A binder at this site on the ATP-cone domain of NrdR, a transcriptional repressor from Fusobacterium nucleatum subsp. nucleatum, faces a mixed chemical problem: the helices expose aromatic and aliphatic side chains among charged groups that are costly to bury unpaired. The structures and binding effects described here, however plausible, are computed predictions and not measurements.

Target sequence: IYVVKKDNRRVKYDREKLLRGLTFATAKRNVSREELDKIITDIERSLQNSLISEISSKDLGEKVLEKLRELDQVAYVRFASVYKEFDDIKS

Starting antibody Fv: VH: QVQLQQSGPRLVRPSQTLSLTCAISGDSISNEGYHWSWIRQSPSRGLEWLGRTGYFFEWGNDYAVSVKSRITVNPDTSRNQFTLQLNSVTPEDTALYYCARLDRLKLAFDIWGQGTLVTVSS VL: QSALTQPASVSGSPGQSITISCTGTSSGVVIIQVVSWYQQHPDKAPKVLLYEVSKRASGVSSRFSGSKSGNTASLTISGLQAEDQADYHCSSLGSGFKIVFGGGTKLTVL

This is the structural model for those sequences.
């Protein structure tokens, strides 16, 4: 599966990049590694089930933000500061 | 000790491009823990965040809605600095311009430049 | 119209405590949990005082404290001193997770 960036570049989905972003956002927060892994696994399962070959960086970021909002509001905001598209992102 | 040093012209004519530079010492512009922002201040609007650049696996930008059609913030890794370009300026763009470092964990601007008063007039 | 509202001015006498409010408006999402506060003396850049509502930045006196209730964050300055006379700004994230600032509050020490 490919991620389409805001400048229309196509890059291959990278689980370790997403995990590192989540790890940064949850630094010094009460969110376990197991909870982070579950977020990633749930998103990957959703993408596989939908048979989508491409997803925008914005849409991928929004899926992650939905999961984080349920876990930790500060982590949610930290993550949003990197992955939101400008005017197309509604909070 | 991290410092932000601003430079650029202080007088710009209407319809031209306002360009400012912020040089970083004591830290790297590629430090993933920070975003690098431009903020301006005027008596009528107070402090106004304009936009930022930041590195996390890749460079990203975000801009305030009010200026997004006219603004560009660019990193320059070789010189360890970042720039503001604001196109098509009007007298309403007259303000004191600051660059500032946002700590991404604290979500607060912990280092500010000295400020540059930019006047837009004929 | 800012997504964060501050009183235009407040005043107090040396030794007293004063409180400056910062209230989210209904015009967008304001994330009150990450409000930060800045002190600005005349002709100087802002200096961070507090982040995440109540956490003090390095080197900031314990006379500065912060709290929140509902959609309002508050900065309290105890033991007011002449050098506390300055402008105070709050900031947080608003709609689209963009940085927003309150309108600023001028503190006068009588």
């Amino acid at each position: 599966i490919y991620v389409v960036k805001k400048d229309n570049r196509r890059v291959k989905y990278d689980r370790e990049k997403l995990l590192r972003g989540l790890t940064f956002a949850t630094a010094k927060r009460n969110v376990s590694r197991e909870e982070l892994d579950k977020i990633i696994t749930d998103i990957e399962r959703s993408l596989q089930n939908s048979l989508i070959s491409e997803i925008s960086s914005k849409d991928l970021g929004e899926k992650v933000l939905e999961k984080l909002r349920e876990l930790d509001q500060v982590a949610y905001v930290r993550f949003a500061s990197v992955y939101k598209e400008f005017d197309d992102i509604k909070s | 000790q991290v410092q932000l040093q601003q430079s650029g012209p202080r007088l710009v004519r209407p319809s031209q491009t306002l360009s400012l530079t912020c040089a970083i010492s004591g830290d790297s512009i590629s430090n993933e823990g920070y975003h690098w922002s431009w903020i301006r201040q005027s008596p009528s609007r107070g402090l106004e965040w304009l936009g930022r650049t930041g590195y996390f696996f890749e460079w990203g930008n975000d801009y305030a809605v009010s200026v997004k059609s006219r603004i560009t913030v660019n990193p320059d890794t070789s010189r360890n600095q970042f720039t503001l370009q604001l196109n098509s300026v009007t007298p309403e763009d007259t303000a004191l311009y600051y660059c500032a470092r946002l700590d991404r964990l604290k979500l607060a601007f912990d280092i500010w430049g000295q400020g540059t008063l930019v006047t837009v007039s004929s | 119209q800012s997504a964060l509202t501050q009183p235009a001015s407040v005043s107090g006498s040396p030794g007293q405590s004063i409180t400056i409010s910062c209230t989210g408006t209904s015009s967008g999402v304001v994330i009150i949990q990450v409000v930060s506060w800045y002190q600005q003396h005349p002709d100087k850049a802002p200096k961070v005082l507090l982040y995440e509502v109540s956490k003090r930045a390095s080197g900031v006196s314990s006379r500065f404290s912060g709290s929140k209730s509902g959609n309002t964050a508050s900065l309290t300055i105890s033991g007011l001193q002449a050098e506390d006379q300055a402008d105070y700004h709050c900031s947080s994230l608003g709609s689209g997770f963009k940085i927003v600032f309150g309108g600023g509050t001028k503190l006068t020490v009588l």

The prefixes H: and L: mark the binder's heavy and light chains, and unprefixed residues belong to the target. Numbering is sequential along each chain. Each mutant is made from, and compared with, the best design so far, called the parent.

At the start, H:Phe56, H:Arg104 and H:Leu105 gather around Phe24, while H:Leu107, L:Ile31 and L:Leu93 meet Val77. H:Glu32, H:Glu58 and L:Glu52 form salt bridges with basic target residues.

The binder bearing H:p.Glu58Val is predicted to underperform the parent. In CDR-H2, the glutamate pairs with Lys5, Arg9 and Lys17, whereas valine finds no lasting partner, and H:Phe56 also loses contact with Arg20. Removing a negative charge from this basic cluster is the likely cost.

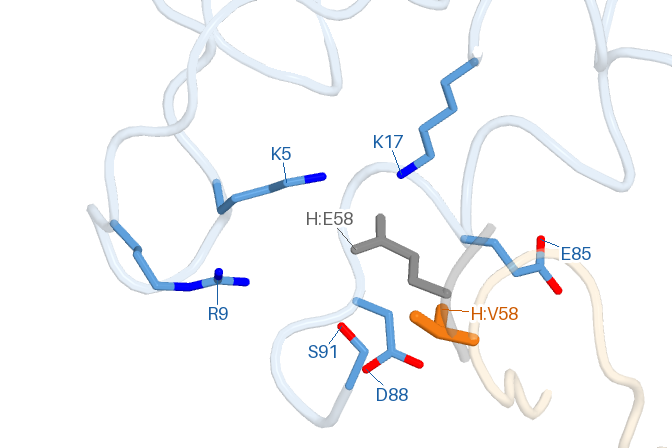
H:p.Glu58Val near Lys5, Arg9 and Lys17, with the old side chain in gray, the new one in orange and target residues in blue. In every panel, a dashed line is a polar contact in that particular model; the text counts only contacts that most of the models share.

If H:p.Leu105Phe/L:p.Glu52Trp is introduced, the computed verdict is impaired binding. In the parent, H:Leu105 lies against Phe24, Ala27 and Arg78, and L:Glu52 pairs with Arg29 beside Val74. The mutant cannot be placed reliably on the target, so its contacts are unknown. Added bulk or the missing charge could be responsible.

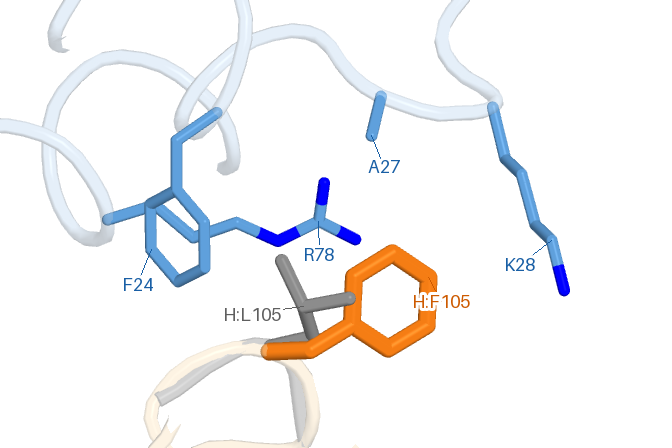
H:p.Leu105Phe with Phe24, Ala27, Lys28 and Arg78.

In the computational screen, H:p.Glu58Trp is predicted to weaken binding. Tryptophan rests against Lys5, Lys17 and Ile89 and donates a hydrogen bond to the Glu85 backbone, but the salt bridges disappear, as does the contact of H:Phe56 with Arg20. New packing apparently does not repay the lost charge pairing.

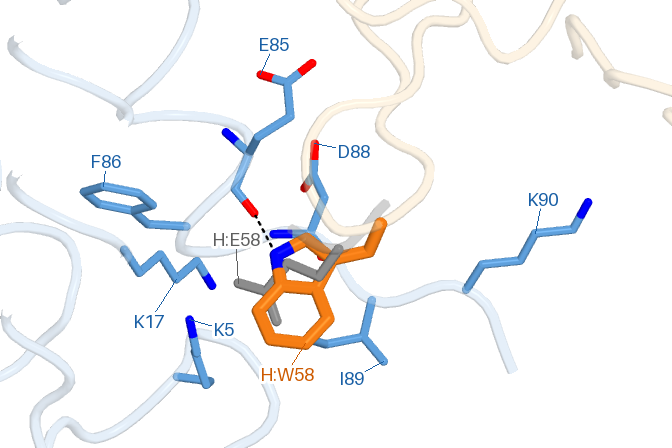
H:p.Glu58Trp with Lys5, Lys17, Glu85 and Ile89.

The mutant carrying H:p.Gly33Phe/H:p.Leu105Tyr falls below the parent in the predictions. H:Phe33 in CDR-H1 packs against Phe24, which glycine only grazes, and H:Tyr105 keeps the leucine's partners and its backbone hydrogen bond to Arg78. These contacts do not explain the decline, although both mutants with a ring replacing H:Leu105 fare poorly.

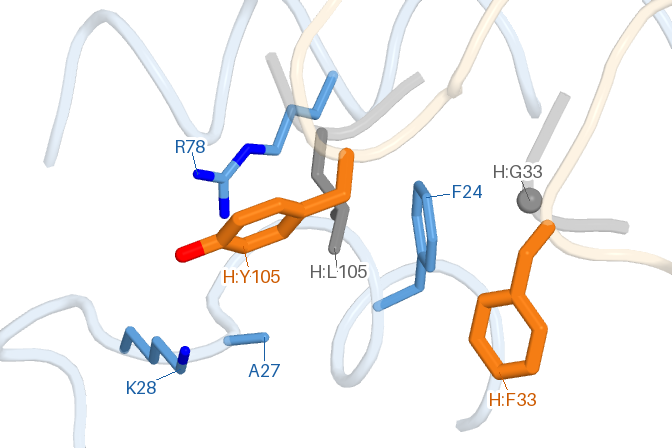
H:p.Gly33Phe/H:p.Leu105Tyr with Phe24, Ala27, Lys28 and Arg78.

With H:p.Gly33Leu, the expected result is essentially no change in binding. Leucine also reaches Phe24, so extra contact with that ring from this position seems to offer little. The parent keeps its glycine.

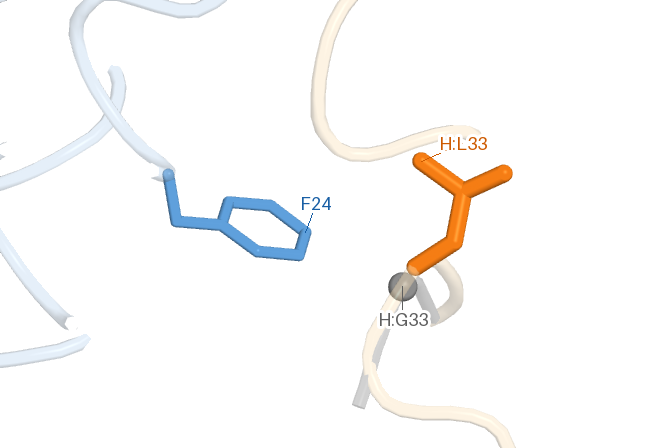
H:p.Gly33Leu with Phe24.

The change H:p.Arg104Tyr is predicted to strengthen binding. Arginine at this CDR-H3 position packs only against Phe24, while tyrosine adds Ala25, Arg78 and Val82 and a hydrogen bond to the Arg78 backbone. A neutral ring with a polar tip probably suits this partly apolar surface better than a positive charge near Arg78. Elsewhere, H:Asp62 gains contact with Glu85, while H:Phe56 parts from Arg20, H:Glu58 from Lys17 and H:Leu105 from Phe24. This mutant becomes the parent.

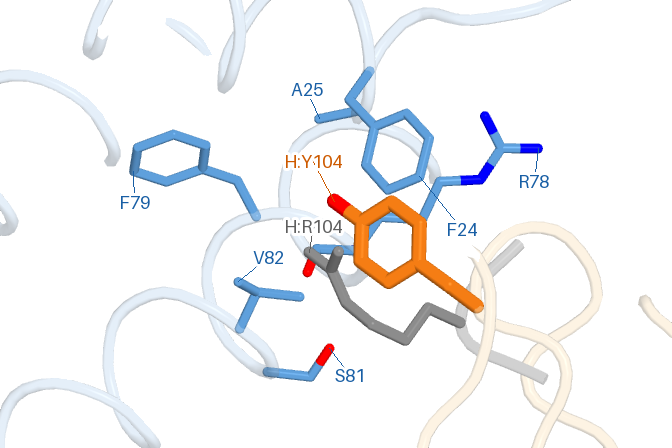
H:p.Arg104Tyr with Phe24, Ala25, Arg78 and Val82.

The binder bearing H:p.Gly60Ala is modelled as performing like the parent. Glycine brushes Glu85, Phe86 and Ile89, and alanine settles against Glu85. The methyl group appears tolerated without benefit and is not retained.

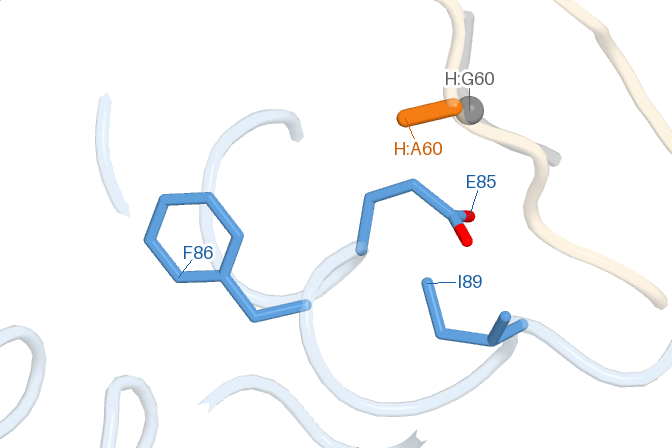
H:p.Gly60Ala with Glu85, Phe86 and Ile89.

If L:p.Val34Leu is introduced, predicted binding is severely impaired. The longer CDR-L1 side chain keeps Val77 and adds Val74, yet Glu85 loses both its salt bridge with H:Arg52 and its contact with H:Asp62. One reading is that extra bulk here shifts how the whole Fv sits.

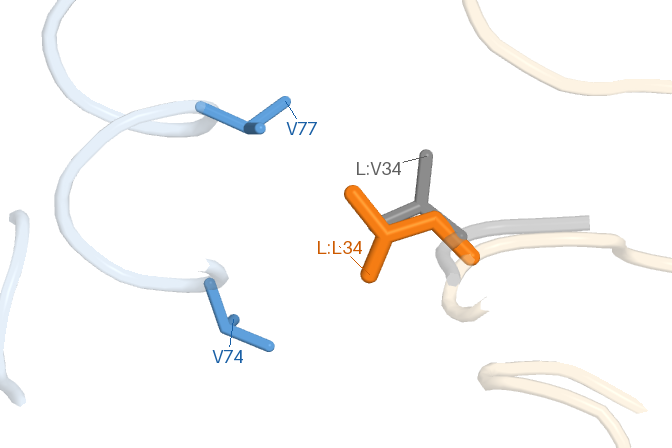
L:p.Val34Leu with Val74 and Val77.

The screen predicts that H:p.Gly33Ile/H:p.Phe57Ile leaves binding about the same. H:Ile33 only skims Phe24, and H:Ile57 lies along Lys17 and Arg20 as phenylalanine does, suggesting that aromaticity is dispensable there. H:Phe56 regains Arg20, and H:Tyr104 loses Ala25 but gains a hydrogen bond to the Phe79 backbone. Neither change is kept.

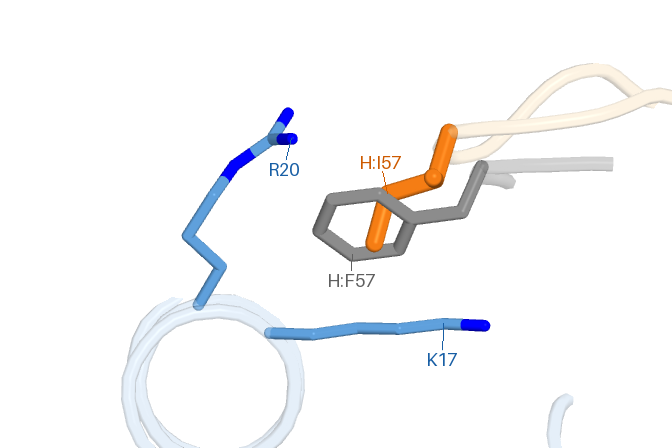
H:p.Phe57Ile with Lys17 and Arg20.

The mutant with H:p.Leu107Gly is predicted to underperform the parent. This CDR-H3 leucine makes only glancing contact with Val77, Arg78 and Ser81 in the parent, and glycine makes none that persists. H:Tyr104 loses Ala25, although L:Glu52 gains a salt bridge with Arg78. The leucine may support the shape of the loop, which glycine would loosen.

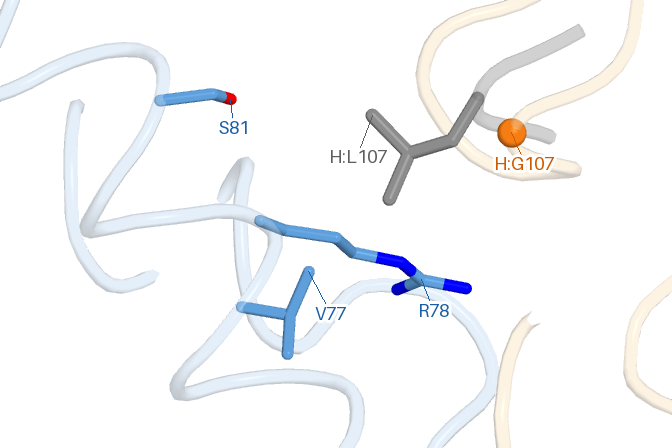
H:p.Leu107Gly with Val77, Arg78 and Ser81.

For H:p.Arg52Tyr, the computed verdict is weaker binding. The CDR-H2 arginine hydrogen-bonds to the Ser81 backbone and pairs with Glu85, whereas tyrosine scarcely reaches Ser81. H:Asp62 also leaves Glu85. Losing these interactions probably outweighs the contact gained between H:Leu107 and Arg78.

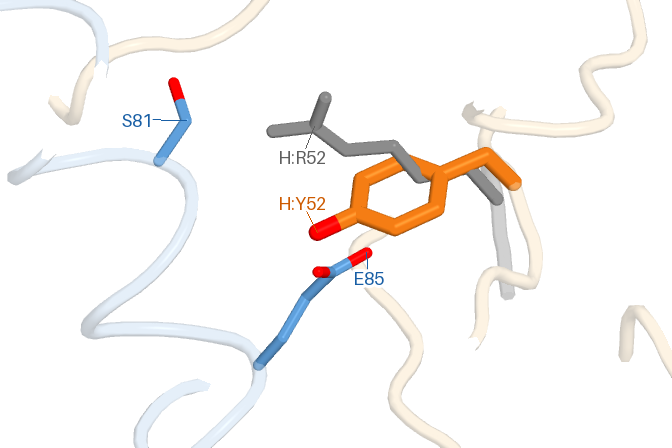
H:p.Arg52Tyr with Ser81 and Glu85.

In the screen, H:p.Phe57Pro is predicted to weaken binding. Proline keeps Lys17 but gives up Arg20, while H:Glu58 recovers its salt bridge with Lys17. Since isoleucine appears tolerated here, proline's short reach or its constraint on the CDR-H2 backbone is a likelier cause than loss of aromaticity.

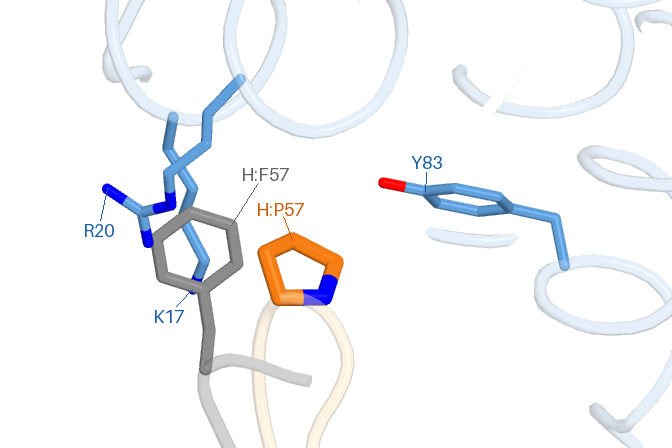
H:p.Phe57Pro with Lys17, Arg20 and Tyr83.

The binder bearing H:p.Glu58Leu falls far below the parent in predicted binding. Salt bridges with Lys5 and Arg9 give way to faint contacts with Lys17 and Ile89, and H:Asp62 separates from Glu85. As with valine and tryptophan, a hydrophobic residue seems a poor match for these basic surroundings.

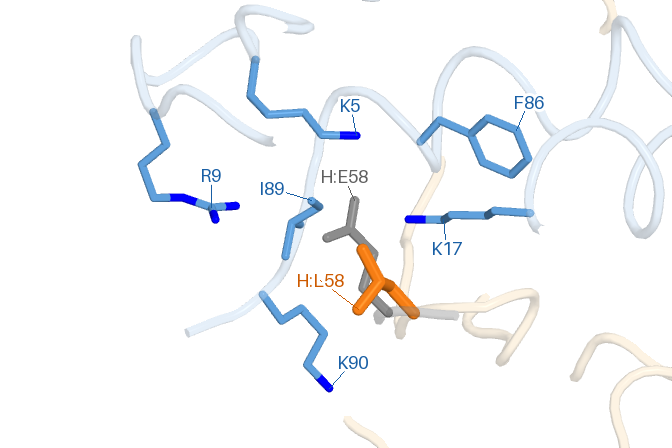
H:p.Glu58Leu with Lys5, Arg9, Lys17 and Ile89.

If L:p.Ile31Met/L:p.Gly96His is introduced, binding is expected to improve. Methionine meets Val77 as isoleucine does, and histidine has no stable target contact where glycine grazes Lys84. H:Leu107 gains Arg78, but H:Arg52 loses its salt bridge with Glu85 and H:Phe56 its contact with Val82. The contacts offer no clear explanation, and both changes pass together into the new parent.

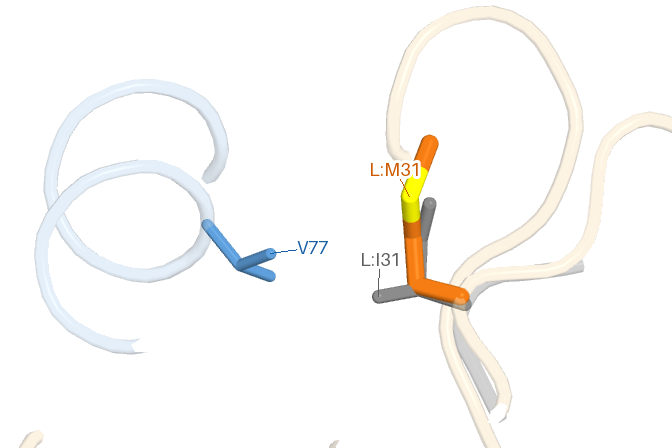
L:p.Ile31Met with Val77.

The calculations predict that L:p.Leu93Tyr strengthens binding. Both side chains meet Val77 from CDR-L3, and the differences lie elsewhere: H:Phe56 regains Val82, H:Glu58 comes against Phe86, and H:Leu105 loses Ala27. The broader ring may cover Val77 better or adjust the seating of the heavy chain. The tyrosine is carried forward.

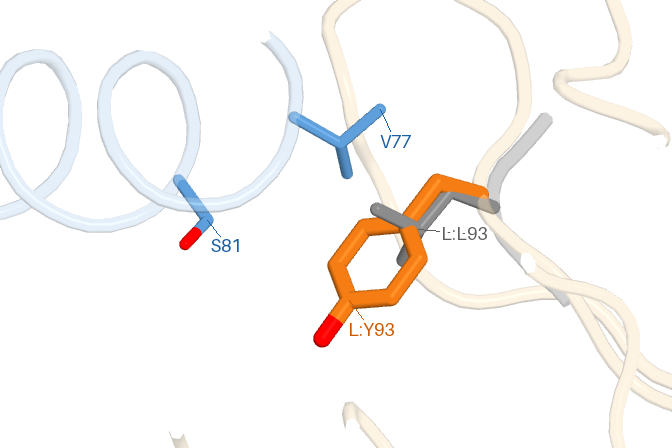
L:p.Leu93Tyr with Val77 and Ser81.

The mutant carrying H:p.Phe57Asp/H:p.Leu107Met is predicted to perform much like the parent. Aspartate keeps Lys17 and forms a salt bridge with Arg20, while methionine preserves the packing against Val77 and Arg78. H:Leu105 gains Ala27 and L:Tyr93 gains Ser81, but H:Glu32 loses Phe24 and H:Phe56 loses Val82 and Phe86. Gains and losses may cancel, and the parent stands.

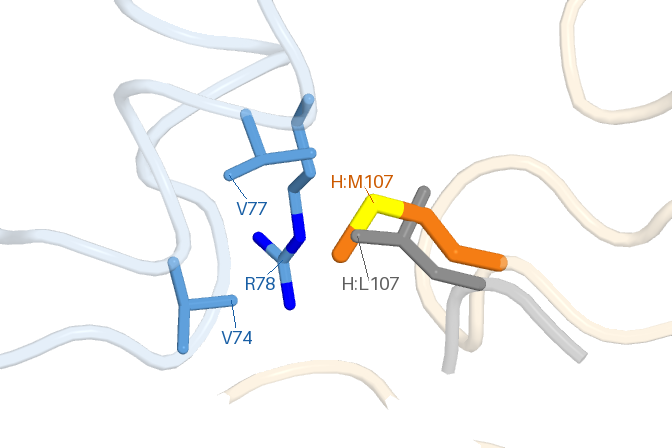
H:p.Leu107Met with Val74, Val77 and Arg78.

With the reversion L:p.Met31Ile, the computed verdict is no appreciable change. Methionine touches Tyr76 and Val77, and isoleucine only Val77. This hints that L:His96 contributes to the earlier paired gain, although the arrival of L:Tyr93 makes the comparison indirect. Methionine stays.

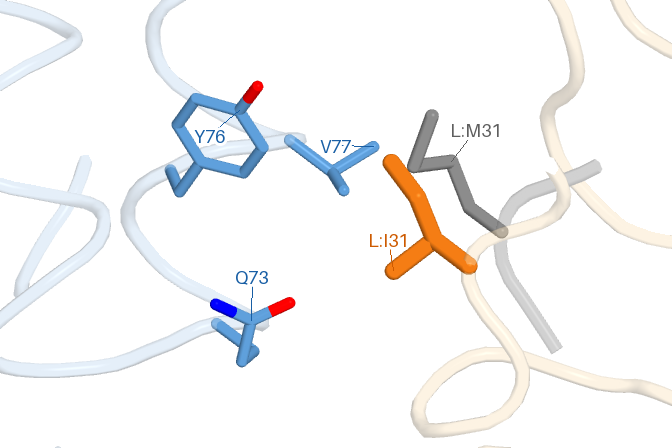
L:p.Met31Ile with Gln73, Tyr76 and Val77.

In the screen, H:p.Glu58Arg/L:p.Val34Tyr is predicted to weaken binding greatly. In the parent, H:Glu58 lies against Phe86 and L:Val34 against Val74 and Val77, but the mutant yields no dependable binding geometry. Positive charge near the basic cluster and crowding at the target valines are both plausible causes that cannot be separated here.

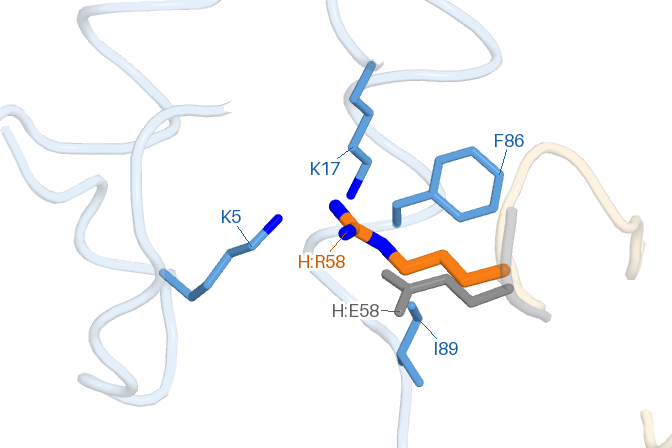
H:p.Glu58Arg, superposed on the parent's pose, with Lys5, Lys17, Phe86 and Ile89.

The best design overall carries H:p.Arg104Tyr/L:p.Ile31Met/L:p.Leu93Tyr/L:p.Gly96His. Its interface is modelled with confidence, and it is predicted to bind far better than the starting Fv.

Final sequence: VH: QVQLQQSGPRLVRPSQTLSLTCAISGDSISNEGYHWSWIRQSPSRGLEWLGRTGYFFEWGNDYAVSVKSRITVNPDTSRNQFTLQLNSVTPEDTALYYCARLDYLKLAFDIWGQGTLVTVSS VL: QSALTQPASVSGSPGQSITISCTGTSSGVVMIQVVSWYQQHPDKAPKVLLYEVSKRASGVSSRFSGSKSGNTASLTISGLQAEDQADYHCSSYGSHFKIVFGGGTKLTVL

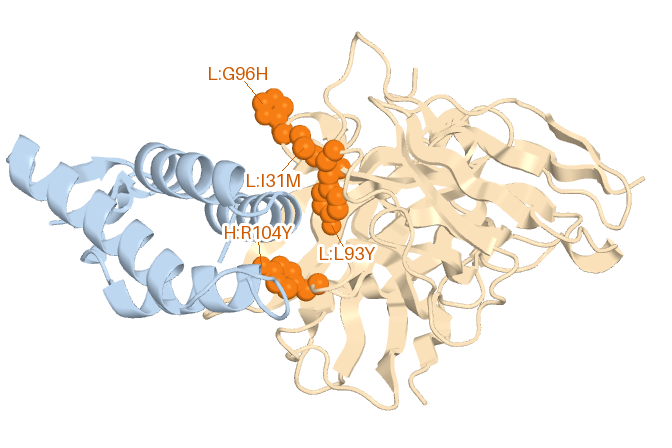
The whole final complex, with the target in pale blue, the binder in pale orange and side chains that differ from the start as orange spheres.

The predictions favor a binder that covers two apolar patches. Around Phe24 and Val82, the aromatic H:Phe56 and H:Tyr104 carry the interface, with the aliphatic H:Leu105 and H:Leu107 lying along neighboring Arg78. Around Val77, the preferred arrangement combines the rings of L:Tyr93 and L:Phe97 with a compact L:Val34 and either L:Met31 or L:Ile31. L:His96 belongs to the favored combination, though its role is unexplained.

At the charged margins, the predictions favor H:Arg52 opposite Glu85 and the acidic H:Glu58 near the basic cluster. Every replacement of H:Glu58 fares worse, even though the final model shows it against Phe86 without its earlier salt bridges. H:Glu32 and L:Glu52 remain paired with Arg20 and Arg29, while H:Gly33 and H:Phe57 tolerate some substitution.

The changes to avoid are hydrophobic replacements of H:Glu58, tyrosine for H:Arg52, extra bulk at L:Val34, glycine for H:Leu107 and proline for H:Phe57. Aromatic replacements of H:Leu105 are also suspect, though seen only alongside other changes. Added contact alone is a poor guide to predicted binding, especially when it comes at the expense of a charge pair.